A nanobody against a Mycolicibacterium elephantis methyltransferase domain protein

The nanobody covers a patch of helices and loops on a methyltransferase domain-containing protein from Mycolicibacterium elephantis. One loop offers a tyrosine and an arginine, with both basic and acidic neighbours, and a helix presents a largely polar face. All structures and binding outcomes here are computational estimates, and none has been measured.

Target sequence: MWKDALVETFMAPYCVGAAVVEIAPGYGRWSEFLVDSARSVVLVDINENCLNTCRQRFGHLDHVEYQLGDGQSVPAADGCVDFVWSFDSFVHMDAEVVRSYIFEIGRVLRPGGSAVVHHADKRGWSLALAPLTCRLGTVGRVVQQVASQGRLRDDGNRSNVTGEMVAGWAADAGMSVTQTDSWGEAGEYTVAKYRDLISVLQKPFA

Starting nanobody: EVQLVESGGGLVQAGGSLRLSCVASGIDIEGNLMAWYRQPPGNERDWVATIFDDDIDYADSVKGRFTVSRDNAKNTLYLQMNSLEPEDTATYYCWDNLNNIWGQGTLVTVSS

Computed backbone of the complex, before any changes:
């Protein structure tokens, strides 16, 4: 249910009949929806095991290609891609890597093309406290460390990317951005509990 | 420091059942993408199943016969294998997607 609603909201408006690139498909969790409606799909991942799994799942389809990535670029020519999708992956990437991919998305999208990326929005309670605790010196550092241990200990391997950073990089790359953390008819599905956002990037028409 | 240790393999007759375990250390399996793969003798490693949050996906060849589960308190991933066939003979591996770490594998032999 939540995956079908995600696909309907963020994928289906852009992928029908489109030339699509998916960045970091993993085992193909979202790829299975893309291949049903896209004209072509390029799956790019730095993990060869993930690409081999996708080949096992989709290798019978003649409109799917597999590219071993370098972790920073999109293997497509300038202005030739209709839609870029990435979900579940940018949330684990450093800011420099996410920035590189945002600029590469801007490069490969045709005028009027779109991208959807799921990424971190690291604005947690401890980040709000940092300016205050830094001004308090040694005592402030102790308070911040305790608060982080108590509140962000289970945050895992999430990146330090923020929605504001992504919006800024998208603008610098010539794209507009709409950000949301929820979907479904009543907004019942969300990534806000993970402190994430979904950004819809749109390259203007020429 | 991330380690995955599989166990529970062995010899079983066709139609039988086995439960494999994968004990993780250095990571929490809760909230992480974990998977089972298998390598039949003389063949490439094949995807069996993936678990991520409440979402479990299976390869077509094992759907309805295999079940993935986890015990977060024991930090252990399970693969329940029922209605085993000789074609299920393989070394089974647990895999952590985030760190790209494999376990040592556990051998399952299904005799006819």
């Amino acid at each position: 249910m939540w995956k079908d609603a995600l696909v309907e909201t963020f994928m289906a408006p852009y992928c029908v009949g489109a030339a699509v690139v998916e960045i970091a498909p993993g085992y193909g969790r979202w790829s299975e929806f893309l291949v049903d409606s896209a004209r072509s799909v390029v799956l790019v991942d730095i993990n060869e095991n993930c690409l081999n799994t996708c080949r096992q799942r989709f290798g019978h389809l003649d409109h799917v290609e597999y590219q071993l990535g370098d972790g920073q670029s999109v293997p497509a020519a300038d202005g030739c891609v209709d839609f870029v999708w990435s979900f579940d992956s940018f949330v684990h990437m450093d800011a420099e890597v996410v920035r590189s991919y945002i600029f590469e998305i801007g490069r490969v999208l045709r005028p009027g093309g779109s991208a959807v990326v799921h990424h971190a929005d690291k604005r947690g309670w401890s980040l709000a406290l940092a300016p205050l605790t830094c001004r308090l010196g040694t005592v402030g550092r102790v308070v911040q460390q305790v608060a982080s241990q108590g509140r962000l200990r289970d945050d895992g391997n999430r990146s330090n990317v923020t929605g504001e950073m992504v919006a800024g990089w998208a603008a610098d790359a010539g794209m507009s951005v709409t950000q949301t953390d929820s979907w479904g008819e009543a907004g019942e599905y969300t990534v806000a509990k993970y402190r994430d956002l979904i950004s819809v990037l749109q390259k203007p028409f020429a | 420091e991330v380690q995955l240790v599989e166990s529970g393999g062995g010899l079983v007759q066709a139609g039988g059942s086995l439960r494999l375990s994968c004990v993780a250390s250095g990571i929490d399996i809760e909230g992480n993408l974990m998977a089972w793969y298998r390598q039949p003798p003389g063949n490439e490693r094949d995807w069996v199943a993936t678990i991520f949050d409440d979402d479990i996906d299976y390869a077509d060849s094992v759907k309805g016969r295999f079940t993935v589960s986890r015990d977060n308190a024991k930090n252990t991933l399970y693969l329940q294998m029922n209605s085993l066939e000789p074609e299920d003979t393989a070394t089974y591996y647990c895999w952590d997607n985030l760190n790209n770490i494999w376990g040592q594998g556990t051998l399952v032999t299904v005799s006819s």

Numbering runs sequentially along each chain, without an antibody scheme. Target Y27 is surrounded by binder L33, W47, T50 and D57. The nanobody's framework meets the polar helix through Y37, W47 and W102. CDR2 faces target K3 and R29, while CDR3 reaches target H92 and N157.

1. The first mutant combines L33M and F52G, and computed binding goes down sharply. In the starting design, L33 in CDR1 rests against target Y27, and F52 in CDR2 against target R29. Glycine removes the latter side chain altogether, but the mutant cannot be placed reliably and either edit could be responsible.

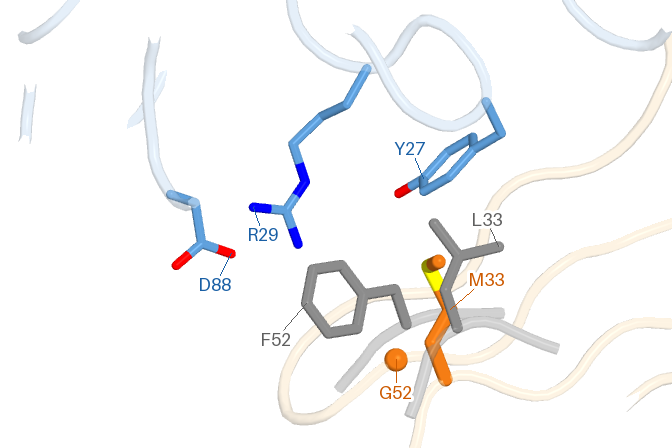
L33M and F52G near target Y27, R29 and D88, with old side chains gray, new ones orange and target residues blue. These views use one predicted model apiece and draw its polar contacts as dashes; some don't hold up in repeat predictions, and the text doesn't count them.

2. With N99K in CDR3, predicted affinity decreases. Neither asparagine nor lysine keeps a steady hold on the target, so the contacts do not explain the loss.

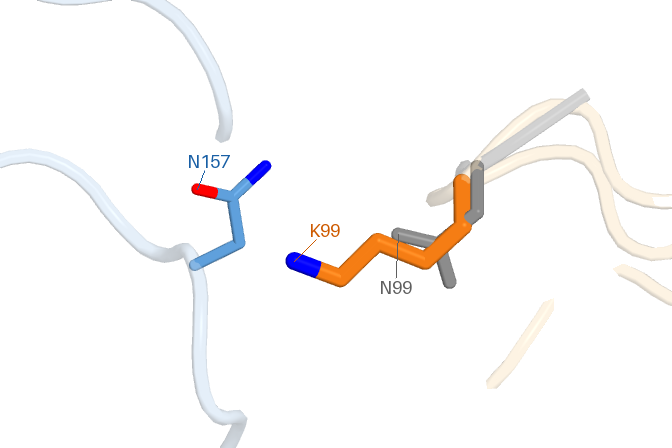
N99K with target N157.

3. N32R in CDR1 brings a large decrease in predicted affinity. The asparagine has no consistent target partner, yet with arginine the nanobody has no dependable position. Added bulk or charge may disturb the loop, although no contact shows this.

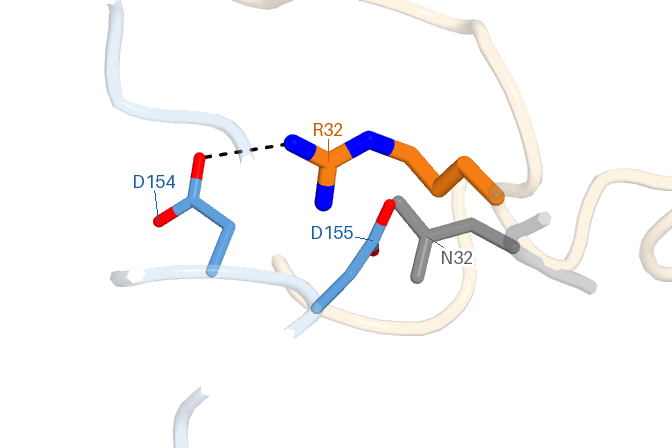
N32R with target D154 and D155.

4. Computed binding goes down steeply with D55S in CDR2. The aspartate lies against target K3 and R29 and forms salt bridges with both. Neutral serine cannot replace that charge pairing, which probably explains why no clear binding arrangement emerges.

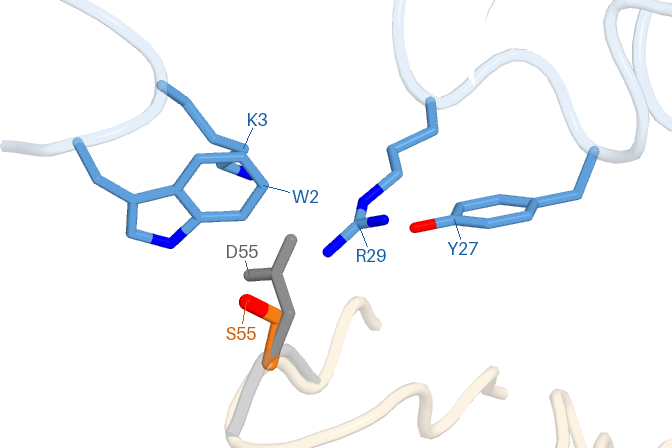
D55S overlaid on the earlier pose, with target W2, K3, Y27 and R29.

5. Pairing D57Y with L98A greatly decreases predicted affinity. D57 in CDR2 hydrogen-bonds to target Y27, though it also sits near the like-charged target E32, and L98 in CDR3 leans on target H92 and N157. The mutant enlarges one side chain and trims the other, and its placement is too uncertain to say which matters.

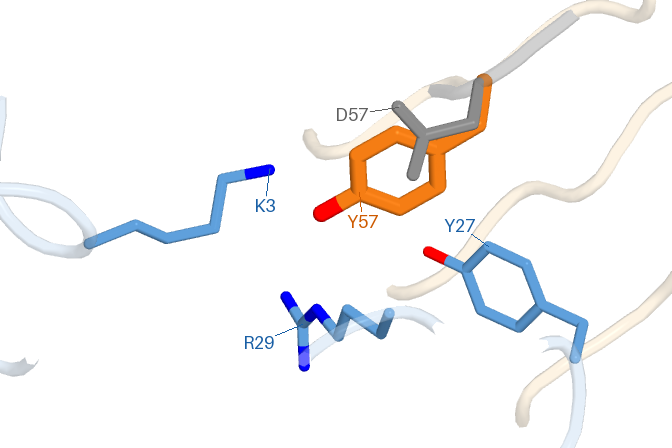
D57Y overlaid on the earlier pose, with target K3, Y27 and R29.

6. At the same positions, D57N and L98Q send computed binding far down. Asparagine could in principle keep the hydrogen bond to target Y27 and ease repulsion from E32, while glutamine makes a hydrophobic contact polar. No convincing complex forms, and the two effects cannot be separated.

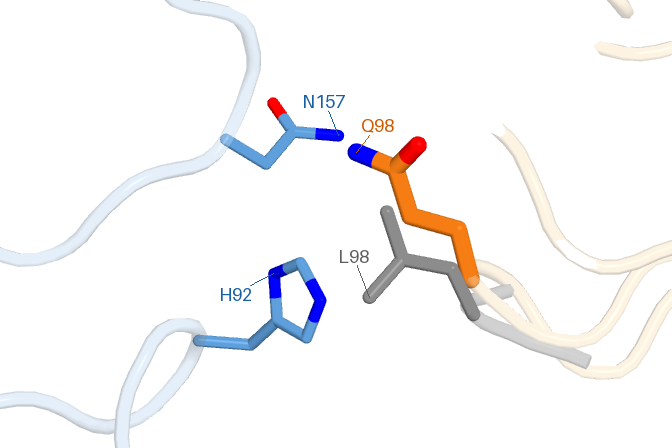
L98Q superimposed on the earlier pose, with target H92 and N157.

7. F52I decreases predicted affinity by a wide margin. A branched aliphatic group replaces the flat ring that lies against target R29, and the docking becomes unreliable. Isoleucine may give up the ring's interaction with arginine without offering another attraction.

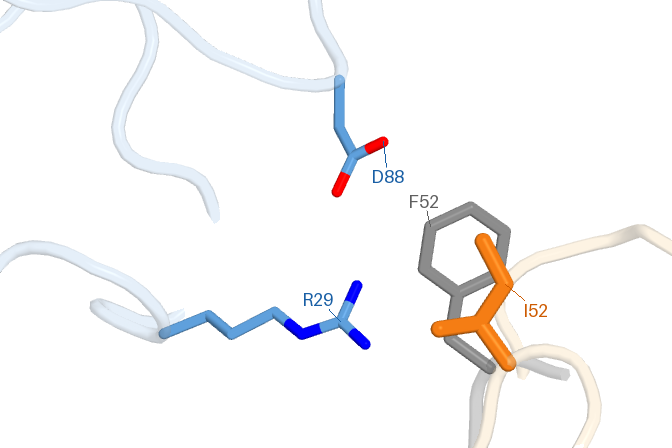
F52I with target R29 and D88.

8. When F52I comes with L98Y, computed binding goes down heavily. A larger aromatic group now replaces the leucine beside target H92 and N157, and the binding mode is unresolved. Since F52I alone is already damaging, this shows only that tyrosine does not rescue it.

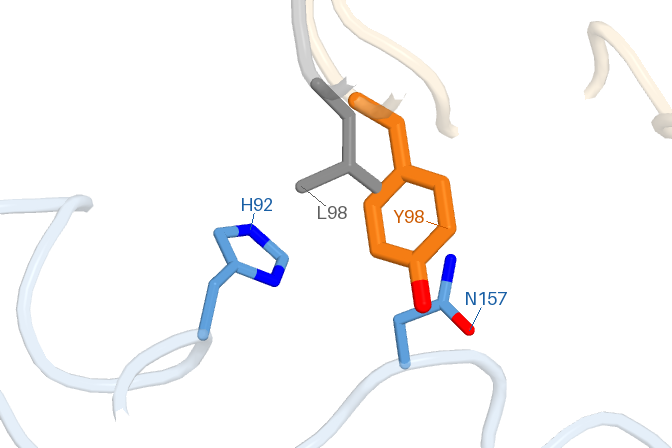
L98Y laid onto the earlier pose, with target H92 and N157.

9. Predicted affinity decreases sharply for D55Y. Tyrosine has ample surface but no negative charge for target K3 and R29, and the nanobody finds no settled orientation. Taken with the serine result, this suggests that the salt bridges matter more than size.

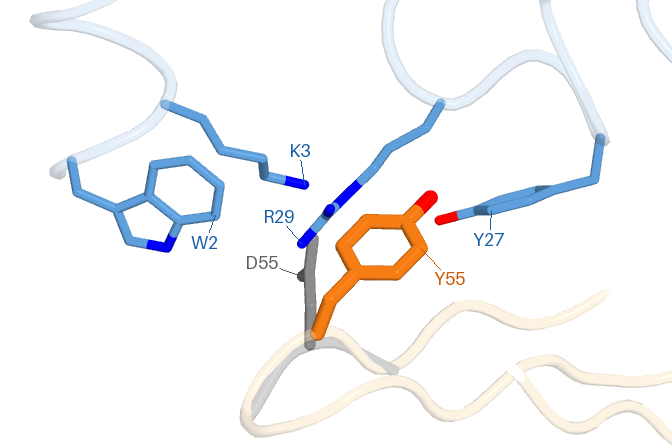
D55Y overlaid on the earlier pose, with target W2, K3, Y27 and R29.

10. With F52M, computed binding goes down a long way. Methionine is more flexible than isoleucine, but it too yields no trustworthy complex. Hydrophobicity alone seems unable to replace the ring's contact with target R29.

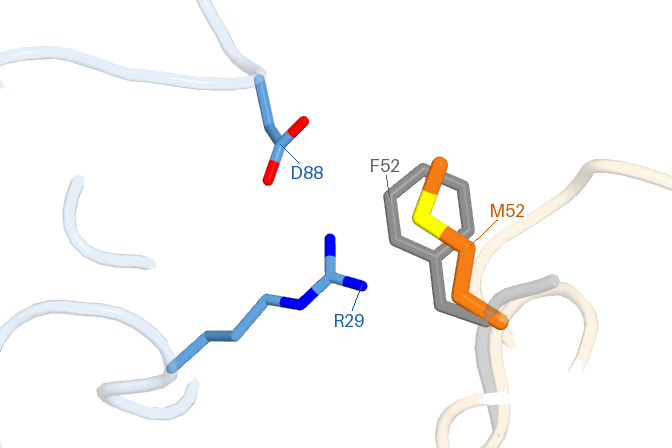
F52M superimposed on the earlier pose, with target R29 and D88.

11. The CDR2 edits D53N and D55G together cause a large decrease in predicted affinity. D53 only grazes target Y194, whereas D55 pairs with target K3 and R29. Losing those salt bridges could be enough to explain the poorly defined complex, though neither edit is isolated.

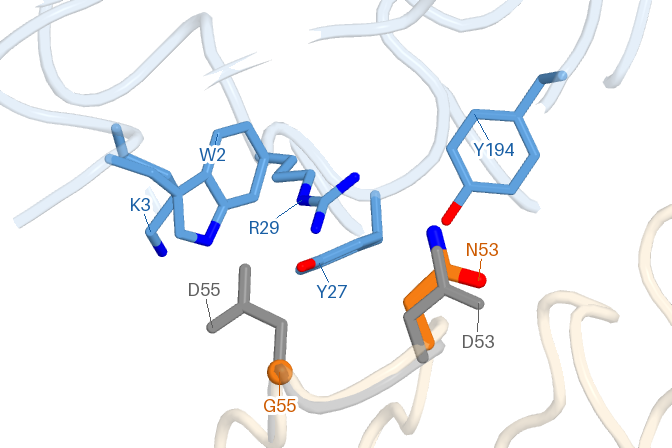
D53N and D55G laid onto the earlier pose, with target K3, R29 and Y194.

12. D54S, also in CDR2, makes computed binding go down steeply. D54 has no lasting target contact, yet the serine mutant cannot be positioned with confidence. Loop shape or overall charge may be involved, but the contacts give no answer.

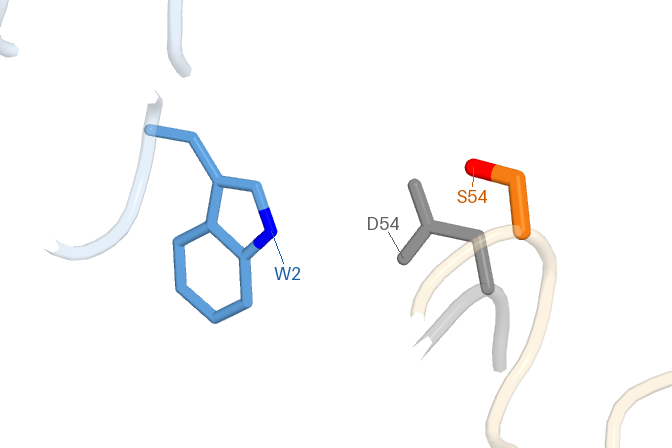
D54S with target W2.

13. For W95F in CDR3, predicted affinity decreases greatly. The tryptophan just brushes target N47, N49 and C50, and the smaller ring leaves the docking uncertain. Such light contacts hardly account for the loss, so W95 may also support the nanobody's own structure.

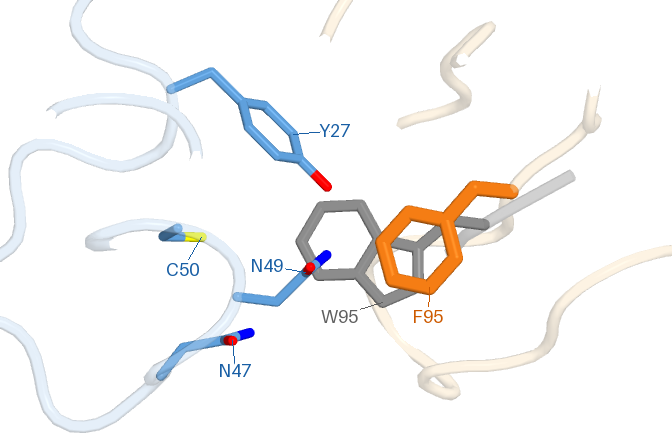
W95F with target Y27, N47, N49 and C50.

14. Combining T50V and N100Q drives computed binding far down. T50 in CDR2 sits against target Y27, and N100 in CDR3 skims target N47. One edit swaps a hydroxyl for a methyl and the other lengthens an amide, but without a reliable complex neither can be singled out.

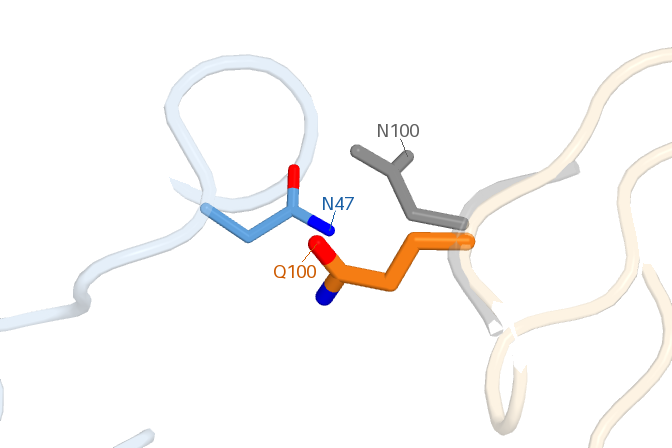
N100Q overlaid on the earlier pose, with target N47.

15. Predicted affinity decreases sharply with L98R and N100S. Arginine brings charge where leucine meets target H92 and N157, and serine shortens the side chain near target N47. The new contacts cannot be read with confidence. No edit has been kept, so the starting nanobody remains the best design so far.

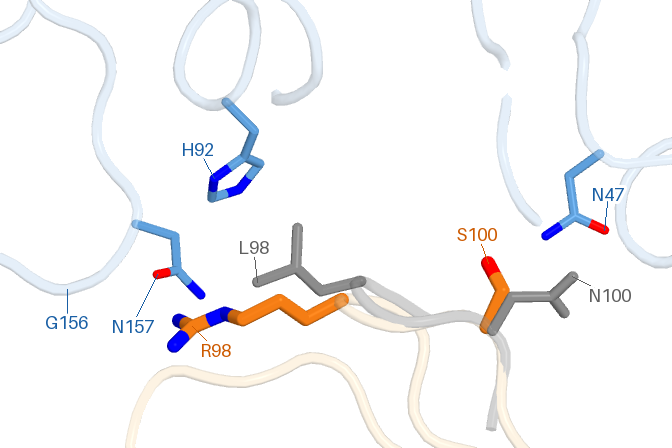
L98R and N100S laid onto the earlier pose, with target N47, H92, G156 and N157.

16. With F52D, computed binding goes up a long way. Aspartate still lies against target R29 and adds a salt bridge to it, although binder D55 stops packing against that arginine. Charge pairing plausibly supplies what glycine, isoleucine and methionine cannot, and appears to outweigh having the acidic target D88 nearby. This mutant becomes the best design so far.

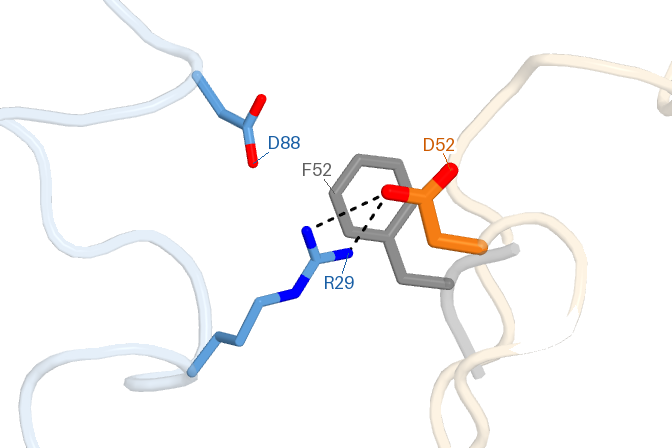
F52D with target R29 and D88.

17. Adding N32R and L33Q to the F52D design increases predicted affinity. Q33 keeps the leucine's contact with target Y27, and R32 lightly touches target N157. The nanobody shifts, with D53 gaining a hydrogen bond to target Y194 and D55 settling against target W2 and R29. These contacts may explain the gain. N32R alone is strongly unfavorable in the starting design, so its effect seems to depend on Q33, D52 or both. The two edits are carried forward, with neither credited separately.

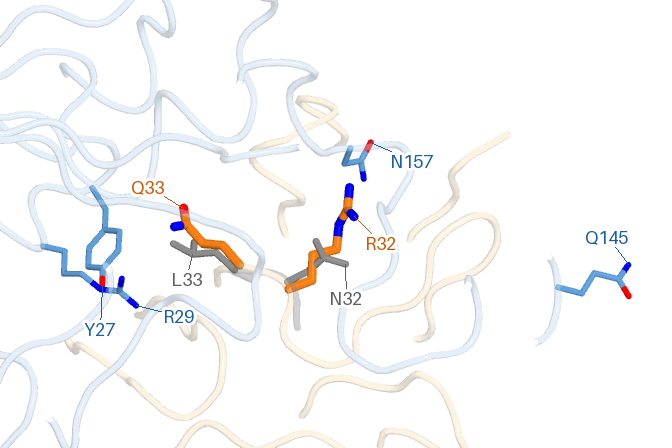
N32R and L33Q with target Y27, R29, Q145 and N157.

18. Introducing D55V into the best design so far makes computed binding go down sharply. Aspartate contacts target W2 and forms salt bridges with K3 and R29, whereas valine only grazes target K3, Y27 and R29. Binder D53 also loses its hydrogen bond to target Y194, and binder D57 its salt bridge to target K3. Binder D52 is no longer close to target D88, but any relief of repulsion apparently fails to compensate. The edit is dropped.

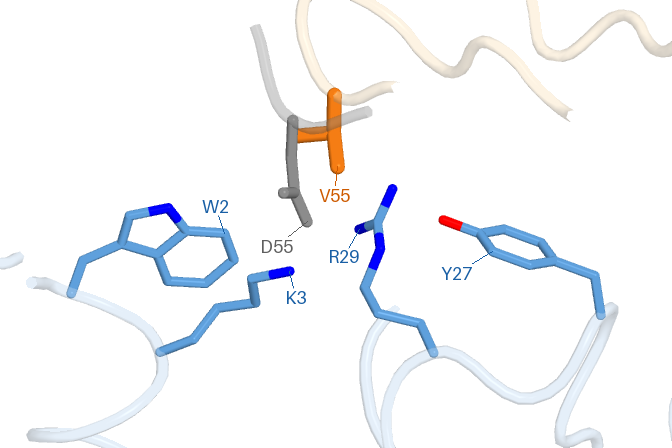
D55V with target W2, K3, Y27 and R29.

The best design overall carries N32R, L33Q and F52D. Its computed binding is far above that of the start, and its interface is predicted with confidence.

Final nanobody: EVQLVESGGGLVQAGGSLRLSCVASGIDIEGRQMAWYRQPPGNERDWVATIDDDDIDYADSVKGRFTVSRDNAKNTLYLQMNSLEPEDTATYYCWDNLNNIWGQGTLVTVSS

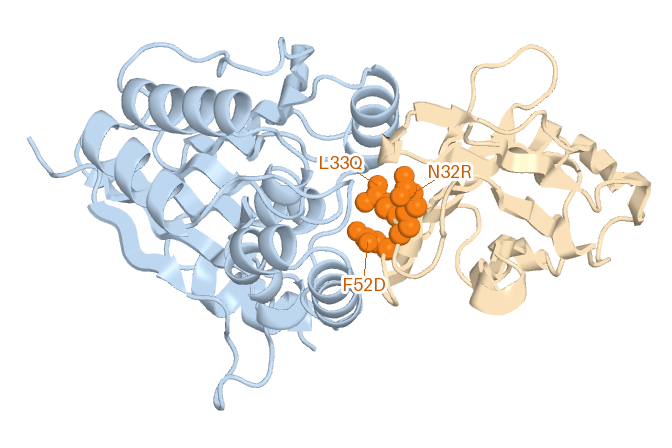
The whole final complex, with the target pale blue, the binder pale orange and the side chains changed by N32R, L33Q and F52D as orange spheres.

The predictions favor an acidic CDR2 facing the target's basic residues. Binder D52 pairs with target R29, D55 with both K3 and R29, and D57 with K3, while binder D53 hydrogen-bonds to target Y194. The evidence is clearest at position 52, where aspartate outperforms phenylalanine and both outperform isoleucine and methionine, and at position 55, where every neutral replacement tried greatly lowers predicted affinity.

Beside these charges, the favored design surrounds target Y27 with Q33, W47, T50 and D57. Its aromatic Y37, W47, W95 and W102 cover the polar helix, with Y37 hydrogen-bonding to target N49 and T53, though the framework residues are untested by edits. Hydrophobic L98 meets target H92 and N157, but it only ever changes alongside another residue, so the case for leucine is less certain. The predictions argue against removing the binder's charge at 54 or 55, shrinking W95 to phenylalanine, placing lysine at 99, or introducing R32 without the accompanying changes.